Swapping nanobody residues against a Flavobacteriaceae ribosome-associated protein

The surface covered by this nanobody consisted of the edge of a beta sheet, the loops beside it and the C-terminal tail of its target, a sigma-54 modulation protein-like ribosome-associated protein from Flavobacteriaceae. All structures here were computed, so every effect on binding is a prediction, not a measurement.

Target sequence: METIFEFVNIDKSENLEAFTQKKLNKLETKYDWIVRANIFFKRDENKKPNGYITEVRLSAPGPEIFAQSDENSFEASIAETTRDLDRQCEKRKAKMSTH

Starting nanobody: QVQLVESGGRLVQTGGSLRLSCAASGDTSNVYYMGWFRQAPGKEREFVAAIRWDSGSTYYADSVAGRFTISRDNAKNTVALQMNSLKPEDTAIYYCAAQSWSKSSKSKTYWGQGTQVTVSS

Structure prediction before any mutation:
Amino acid sequence: METIFEFVNIDKSENLEAFTQKKLNKLETKYDWIVRANIFFKRDENKKPNGYITEVRLSAPGPEIFAQSDENSFEASIAETTRDLDRQCEKRKAKMSTH
Amino acid sequence: QVQLVESGGRLVQTGGSLRLSCAASGDTSNVYYMGWFRQAPGKEREFVAAIRWDSGSTYYADSVAGRFTISRDNAKNTVALQMNSLKPEDTAIYYCAAQSWSKSSKSKTYWGQGTQVTVSS
Repeated sequence: METIFEFVNIDKSENLEAFTQKKLNKLETKYDWIVRANIFFKRDENKKPNGYITEVRLSAPGPEIFAQSDENSFEASIAETTRDLDRQCEKRKAKMSTH
Repeated sequence: QVQLVESGGRLVQTGGSLRLSCAASGDTSNVYYMGWFRQAPGKEREFVAAIRWDSGSTYYADSVAGRFTISRDNAKNTVALQMNSLKPEDTAIYYCAAQSWSKSSKSKTYWGQGTQVTVSS
């Protein structure tokens, strides 16, 4: 799967990219029909101690699969967002098979 | 922009076969899936089959797996759906779809006008 990271008005973090990539690699082993993930990291200072927002959009057969979480760290919001993606991908997988 | 034109829909008997074709024109450089969806009267449009544009990997709805085959001809930007062992429940308008992504337009799905498939008992 192709991965595209965007850090929205915050500094790039190779550690966050690597952590997210590891989670997305696990998703790809289960759902080989995912072509692309677009990942956005956002910080909302007005929501302290939360406001660490991770948004992911997956390119797949049918509608785009979208998840977003707002937690007290990016690692927490990445983990919650990828759990949500896994649940949605499992529903999508149940509607199709590979040949 | 991508334009899609379906052809090949007609009336066939249960157990029969039919081949649908879809021609894509315009800028297909950002297309990552092409496929088929169908809509029966009073029902929502449902997924039928897709082919990944870079790898040629194919995916099918459970209701058509083993009966339908999606294929492509890269030289002509065409996608075909071979439909075998047709059942009355396969009766629908069949739509070709192209799914694209670019940084400027984000995800977009292009649709053809549809071709009617009717399976009689």

Numbering runs sequentially along each chain, without an antibody scheme. At the start, the binder's Y32 and Y33 in CDR1 lay against target V35, while W101 in CDR3 rested on the sheet. Framework F37 met the target loop around P61 and G62, and binder Y59 and Y60 held the tail. Each trial was compared with the parent sequence, meaning the best design up to that point.

Trial 1 was K106P, at a CDR3 lysine with no lasting contact with the target. The prediction was that the parent sequence would remain the better binder. The proline reached target R57 and E64, but binder W101 lost its packing against target N38. Proline restricts the backbone, and in this version of the loop that may have cost more than the new contacts returned.

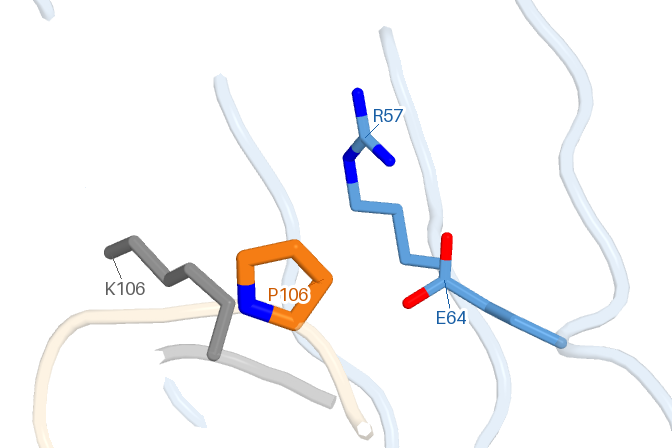
K106P is shown near target R57 and E64, with the old side chain gray, the new one orange and target residues blue. In every panel, a dashed line is a polar contact in that particular model; the discussion ignores those that don't recur across predictions.

Trial 2 was Y33D+W101L. Binder Y33 had hydrogen-bonded to the backbone of target W33 and lain against V35, A60 and P61, while W101 had covered target I4, R36 and N38 and hydrogen-bonded to N38. The pair was predicted to reduce affinity sharply. The variant could not be placed reliably on the target, leaving no contacts to read. Removing two large aromatic rings probably took away much of the buried surface, though their shares could not be separated.

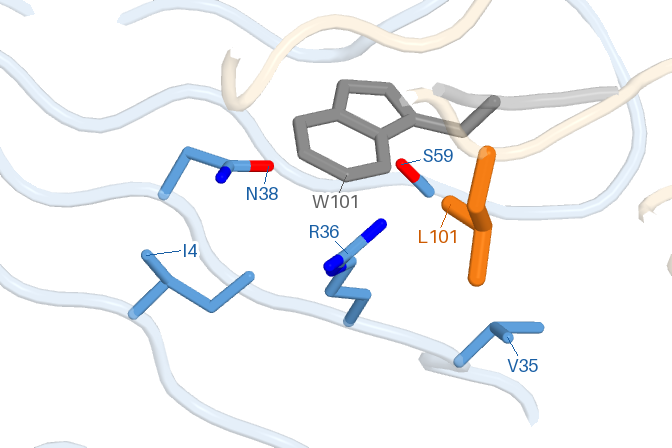
W101L is shown with target I4, V35, R36, N38 and S59.

Trial 3, K103T+K108Y, replaced two CDR3 lysines, neither in steady contact with the target. In the model, these swaps left the nanobody better at binding, and the variant became the parent sequence. T103 made a backbone hydrogen bond to target R36, while Y108 lay against target P61 and G62 and hydrogen-bonded to the P61 backbone. Binder F37, F47 and Y59 also gained contacts on that loop, although Q99 loosened its hold there and W101 left target I4. A flat ring suits an exposed proline-glycine turn, but neither swap was tested alone.

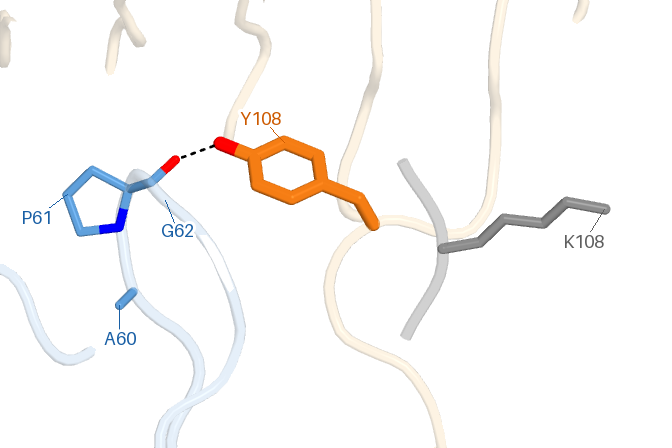
K108Y is shown with target A60, P61 and G62.

Trial 4 was Y33V+S102E. Binder Y33 still bridged target W33, V35, A60 and P61, whereas S102 in CDR3 only grazed target R36. Carrying these swaps, the modelled complex appeared far less stable than with the parent sequence. No dependable binding pose emerged. Valine has neither the reach nor the hydroxyl of tyrosine, which could explain the result, but the glutamate may also have contributed.

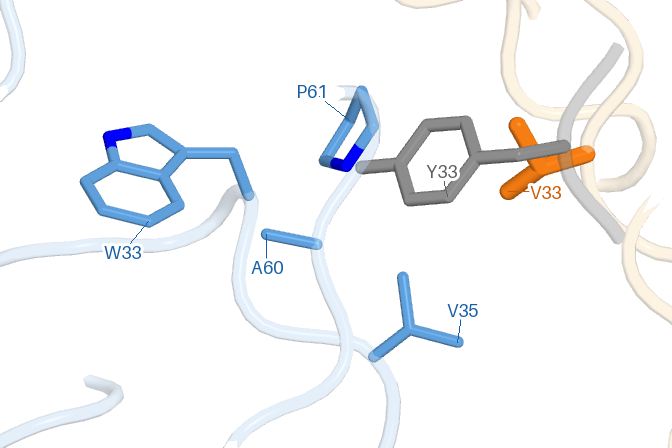
Y33V is shown with target W33, V35, A60 and P61.

Trial 5 returned to K106P, now alongside T103 and Y108, with the lysine just brushing target E64. The variant was predicted to outperform the parent sequence by a wide margin, and it took over that role. P106 settled against target R36, N38, R57, L58 and S59, and binder S100 and S104 gained backbone hydrogen bonds to R36. Binder W101 gave up its own backbone bond to R36, and Y32 left target S59. Since the same swap had fared worse in trial 1, the intervening changes probably let the loop sit where a rigid proline could fit against the sheet.

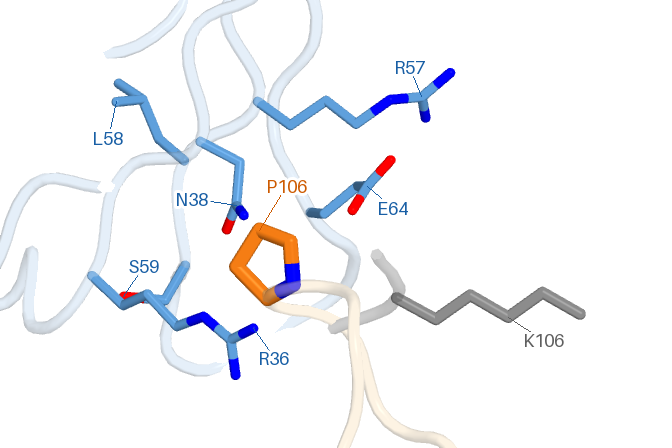
K106P is shown with target R36, N38, R57, L58, S59 and E64, with the old binder laid onto the new pose.

Trial 6 was Y33D+R52K. Binder Y33 had its usual contacts from target W33 to P61, and R52 in CDR2 had hydrogen-bonded to the backbone of target D32 and leaned on V35. The computed effect was a large drop in affinity. D33 only skimmed target A60 and P61, and K52 shifted to W33 and P61 without the hydrogen bond. Binder F37 lost target G62 and P63, despite a few gains elsewhere. A short, charged aspartate seemed a poor match for this largely nonpolar patch, though the lysine could share the blame.

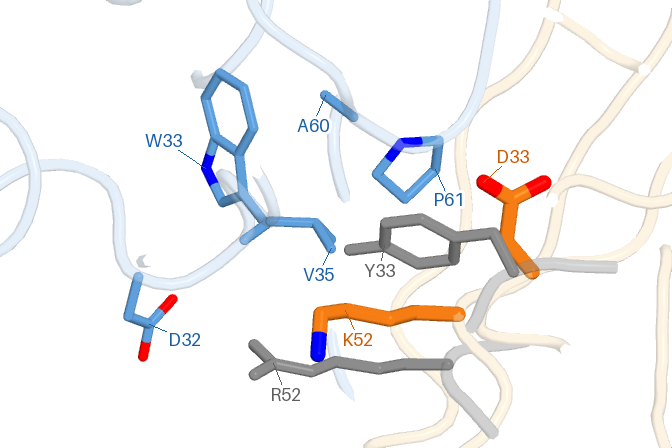
R52K and Y33D are shown with target D32, W33, V35, A60 and P61.

Trial 7, S100Y+Y108H, changed a CDR3 serine with a backbone hydrogen bond to target R36 and the tyrosine covering target P61 and G62. The model suggested much poorer binding. It gave no trustworthy placement, so any explanation was tentative. A bulky ring at 100 might have crowded the loop, and the smaller histidine might have failed to reproduce the tyrosine's fit.

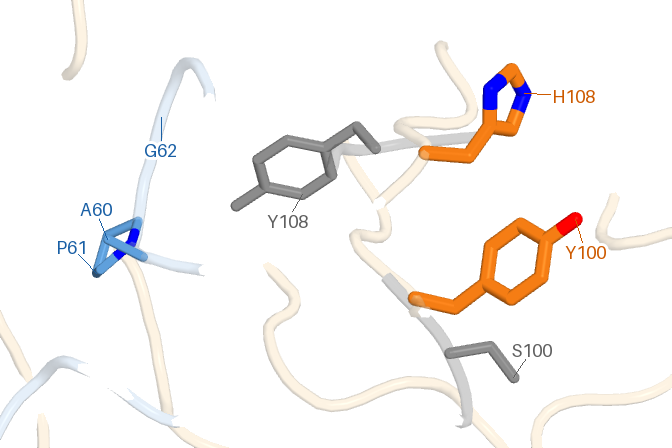
Y108H and S100Y are shown with target A60, P61 and G62.

Trial 8 was Y32W, at the CDR1 tyrosine resting on target V35 and R36. With tryptophan there, the predicted complex looked less stable. W32 kept V35 but not R36, and binder S100 lost its bond to R36. New hydrogen bonds from binder S104 to target N38 and from S107 to E64 apparently did not compensate. The larger ring may have disturbed the arrangement around the arginine.

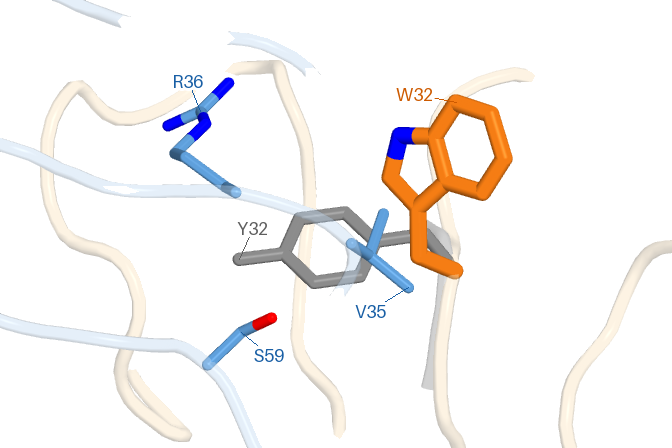
Y32W is shown with target V35, R36 and S59.

Trial 9 was S104P, at a CDR3 serine whose backbone hydrogen-bonded to target R36. The variant was expected to roughly match the parent sequence as a binder, and was not carried forward. P104 kept the bond, and binder Y32 picked up target S59. Proline retains a backbone carbonyl, so the serine side chain was probably dispensable.

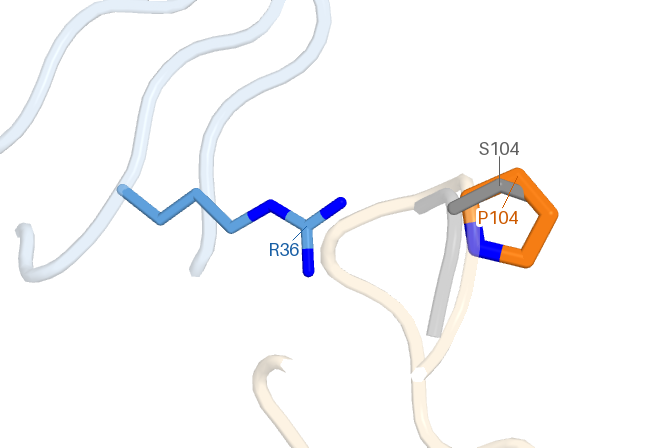
S104P is shown with target R36.

Trial 10 was S104T+Y108N, changing that same serine, bonded to target R36, and the tyrosine on target P61 and G62. The prediction marked this pair as strongly affinity-reducing. No reliable pose was found. Because position 104 had tolerated proline, losing the ring at 108 was the likelier cause, although a branched threonine could have brought its own problem.

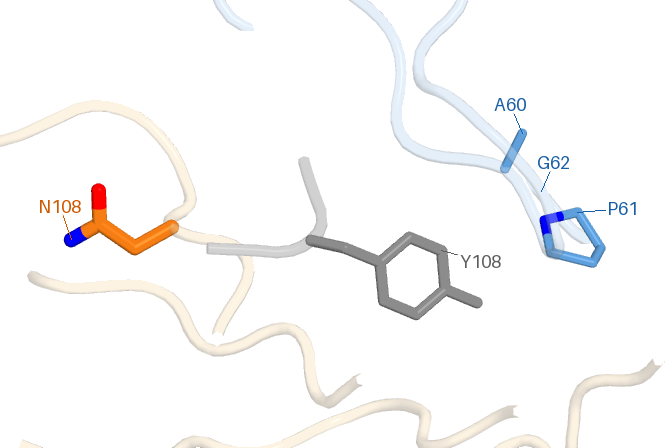
Y108N is shown with target A60, P61 and G62, with the variant laid onto the earlier design's pose.

Trial 11 was W101L+T103K. Binder W101 now spanned target E2, V35 and R36, and T103 had its backbone bond to R36. In the model, the swaps left the nanobody worse at binding. L101 touched only R36, the backbone bond at 103 moved to target N38, and binder S104 lost its bond to R36. Leucine probably covered too little of the sheet, but its effect was mixed with that of restoring the lysine.

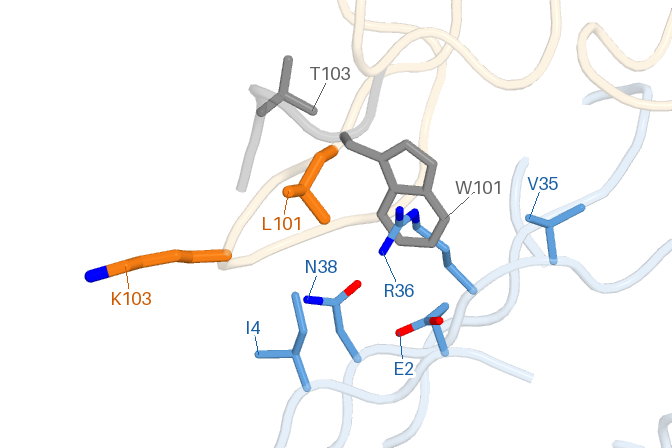
W101L and T103K are shown with target E2, I4, V35, R36 and N38.

Trial 12, Y32F, removed just the hydroxyl from the ring lying on target V35 and R36. The modelled complex appeared less stable than with the parent sequence. Like tryptophan, phenylalanine kept only V35. Binder S100 and S104 lost their bonds to R36, while W101 gained one and S104 turned to target N38. Both substitutes lacked the hydroxyl, suggesting that it helped position the arginine, though no hydrogen bond from Y32 was seen.

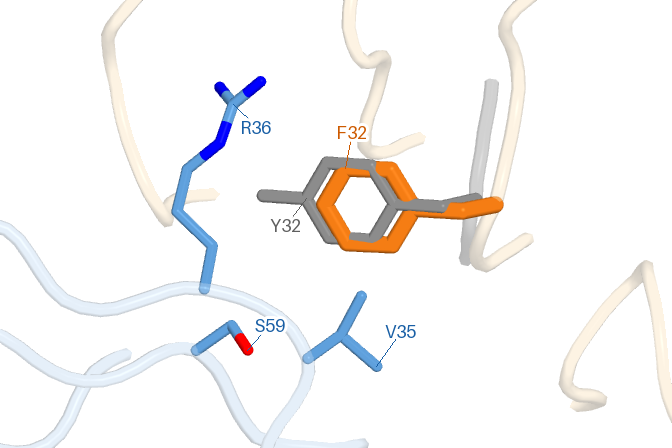
Y32F is shown with target V35, R36 and S59.

Trial 13 was Y59H, at a CDR2 tyrosine touching target W33, P61, M96 and T98. Predicted binding was about level with the parent sequence, which stayed in place. H59 lost M96 but kept the other contacts and hydrogen-bonded to T98, while binder S57 gained a bond to the backbone of target H99. The added polar contacts plausibly offset the lost packing.

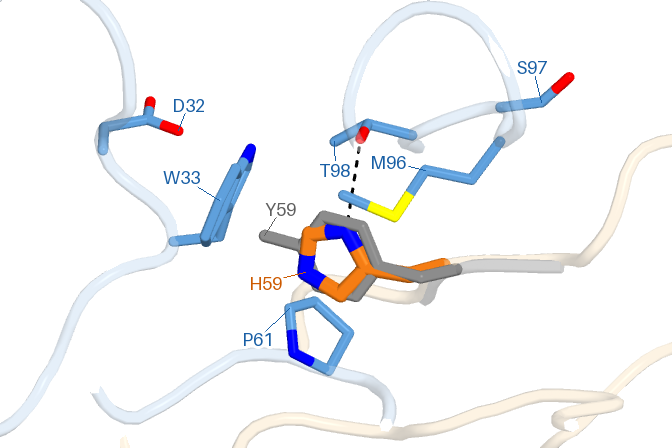
Y59H is shown with target D32, W33, P61, M96, S97 and T98.

Trial 14 was Q99L+W101L, both in CDR3. Binder Q99 had hydrogen-bonded to the backbone of target A60, and W101 had covered target E2, V35 and R36. Computed affinity fell steeply. L99 touched target S59 without the hydrogen bond, and L101 held only R36. Binder S100 and P106 lost R36 and R52 lost V35, even as new hydrogen bonds formed to target N38, S59 and E64. Leucine's side chain cannot satisfy a backbone polar group, which may have compounded the loss of the tryptophan.

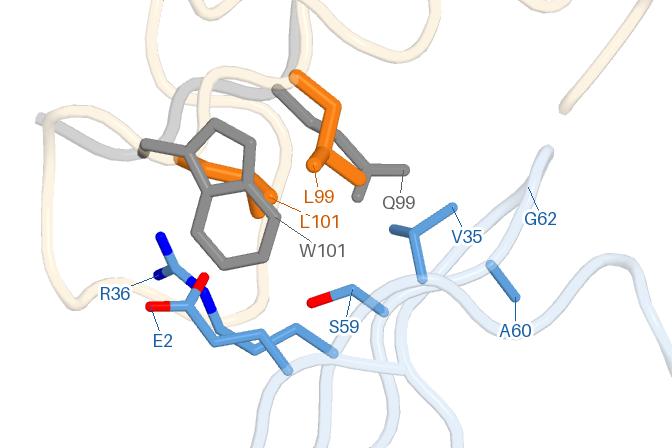
W101L and Q99L are shown with target E2, V35, R36, S59, A60 and G62.

Trial 15, W101L+Y108K, removed the ring on target E2, V35 and R36 and the ring on target P61 and G62. The model pointed to far weaker binding. L101 again reached only R36, and K108 made no lasting contact. Binder F37, F47 and A50 each lost a contact on the target's P61 loop, although Q99 and S102 gained hydrogen bonds. The drop exceeded that of trial 11, which shared W101L, hinting that Y108 helped seat that loop against the binder.

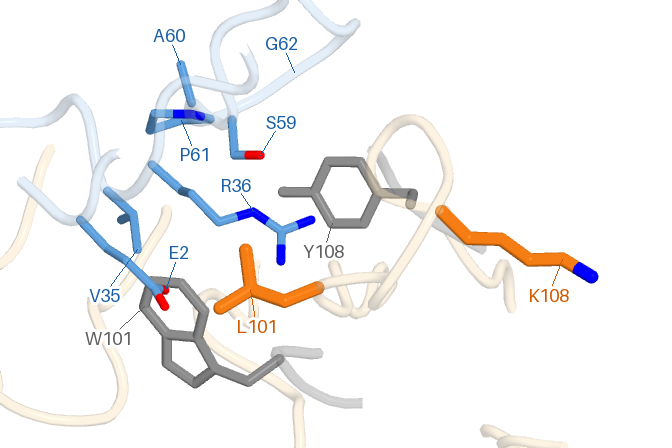
W101L and Y108K are shown with target E2, V35, R36, S59, A60, P61 and G62.

Trial 16 was Y32G+P106L. Binder Y32 had rested on target V35 and R36, and P106 on R36, N38 and R57 through S59. The predicted complex was far less stable with these swaps. G32 lost touch with the target, while L106 kept the proline's contacts and added A37 and E64, including a backbone bond to E64. Binder S100, T103 and S104 all lost their bonds to R36, with S102 and T103 now bonding to N38. The leucine's broader contact probably could not make up for a missing ring and a shifted loop.

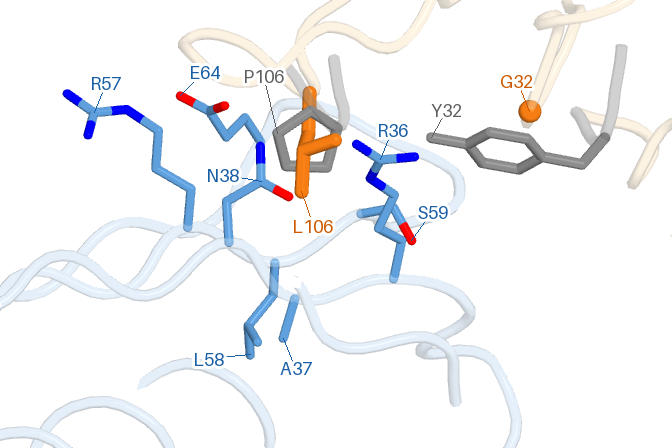
P106L and Y32G are shown with target R36, A37, N38, R57, L58, S59 and E64.

The best design overall came from trial 5 and carried K103T+K106P+K108Y. It was predicted to bind far better than the starting nanobody, with a confidently modelled interface.

Final nanobody: QVQLVESGGRLVQTGGSLRLSCAASGDTSNVYYMGWFRQAPGKEREFVAAIRWDSGSTYYADSVAGRFTISRDNAKNTVALQMNSLKPEDTAIYYCAAQSWSTSSPSYTYWGQGTQVTVSS

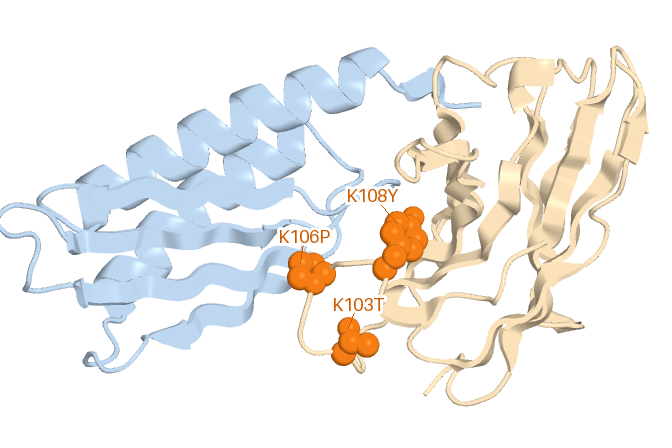
The whole final complex is shown with the target pale blue, the binder pale orange and the side chains that differ from the start as orange spheres.

The predictions favored a CDR3 that offered backbone hydrogen bonds to target R36, from binder S100, T103, S104 and S105, with proline at 106 against the sheet. That proline helped only once T103 and Y108 were present. Around target V35 and R36, they favored tyrosine specifically at binder 32 and a broad tryptophan at 101. At the target's A60 to G62 turn, they favored side chains able to hydrogen-bond to exposed backbone, namely Q99 and Y108, with the rings of Y33 and Y108 covering P61. Binder R52 and the contacts of Y60 and D62 with the target's tail completed the interface, while 59 tolerated histidine and 104 tolerated proline.

The predictions argued against smaller or charged replacements at binder 33, 101 and 108, although that evidence came entirely from paired swaps. They also disfavored variants that pulled CDR3 backbone bonds away from target R36, even when new contacts appeared at N38 or E64.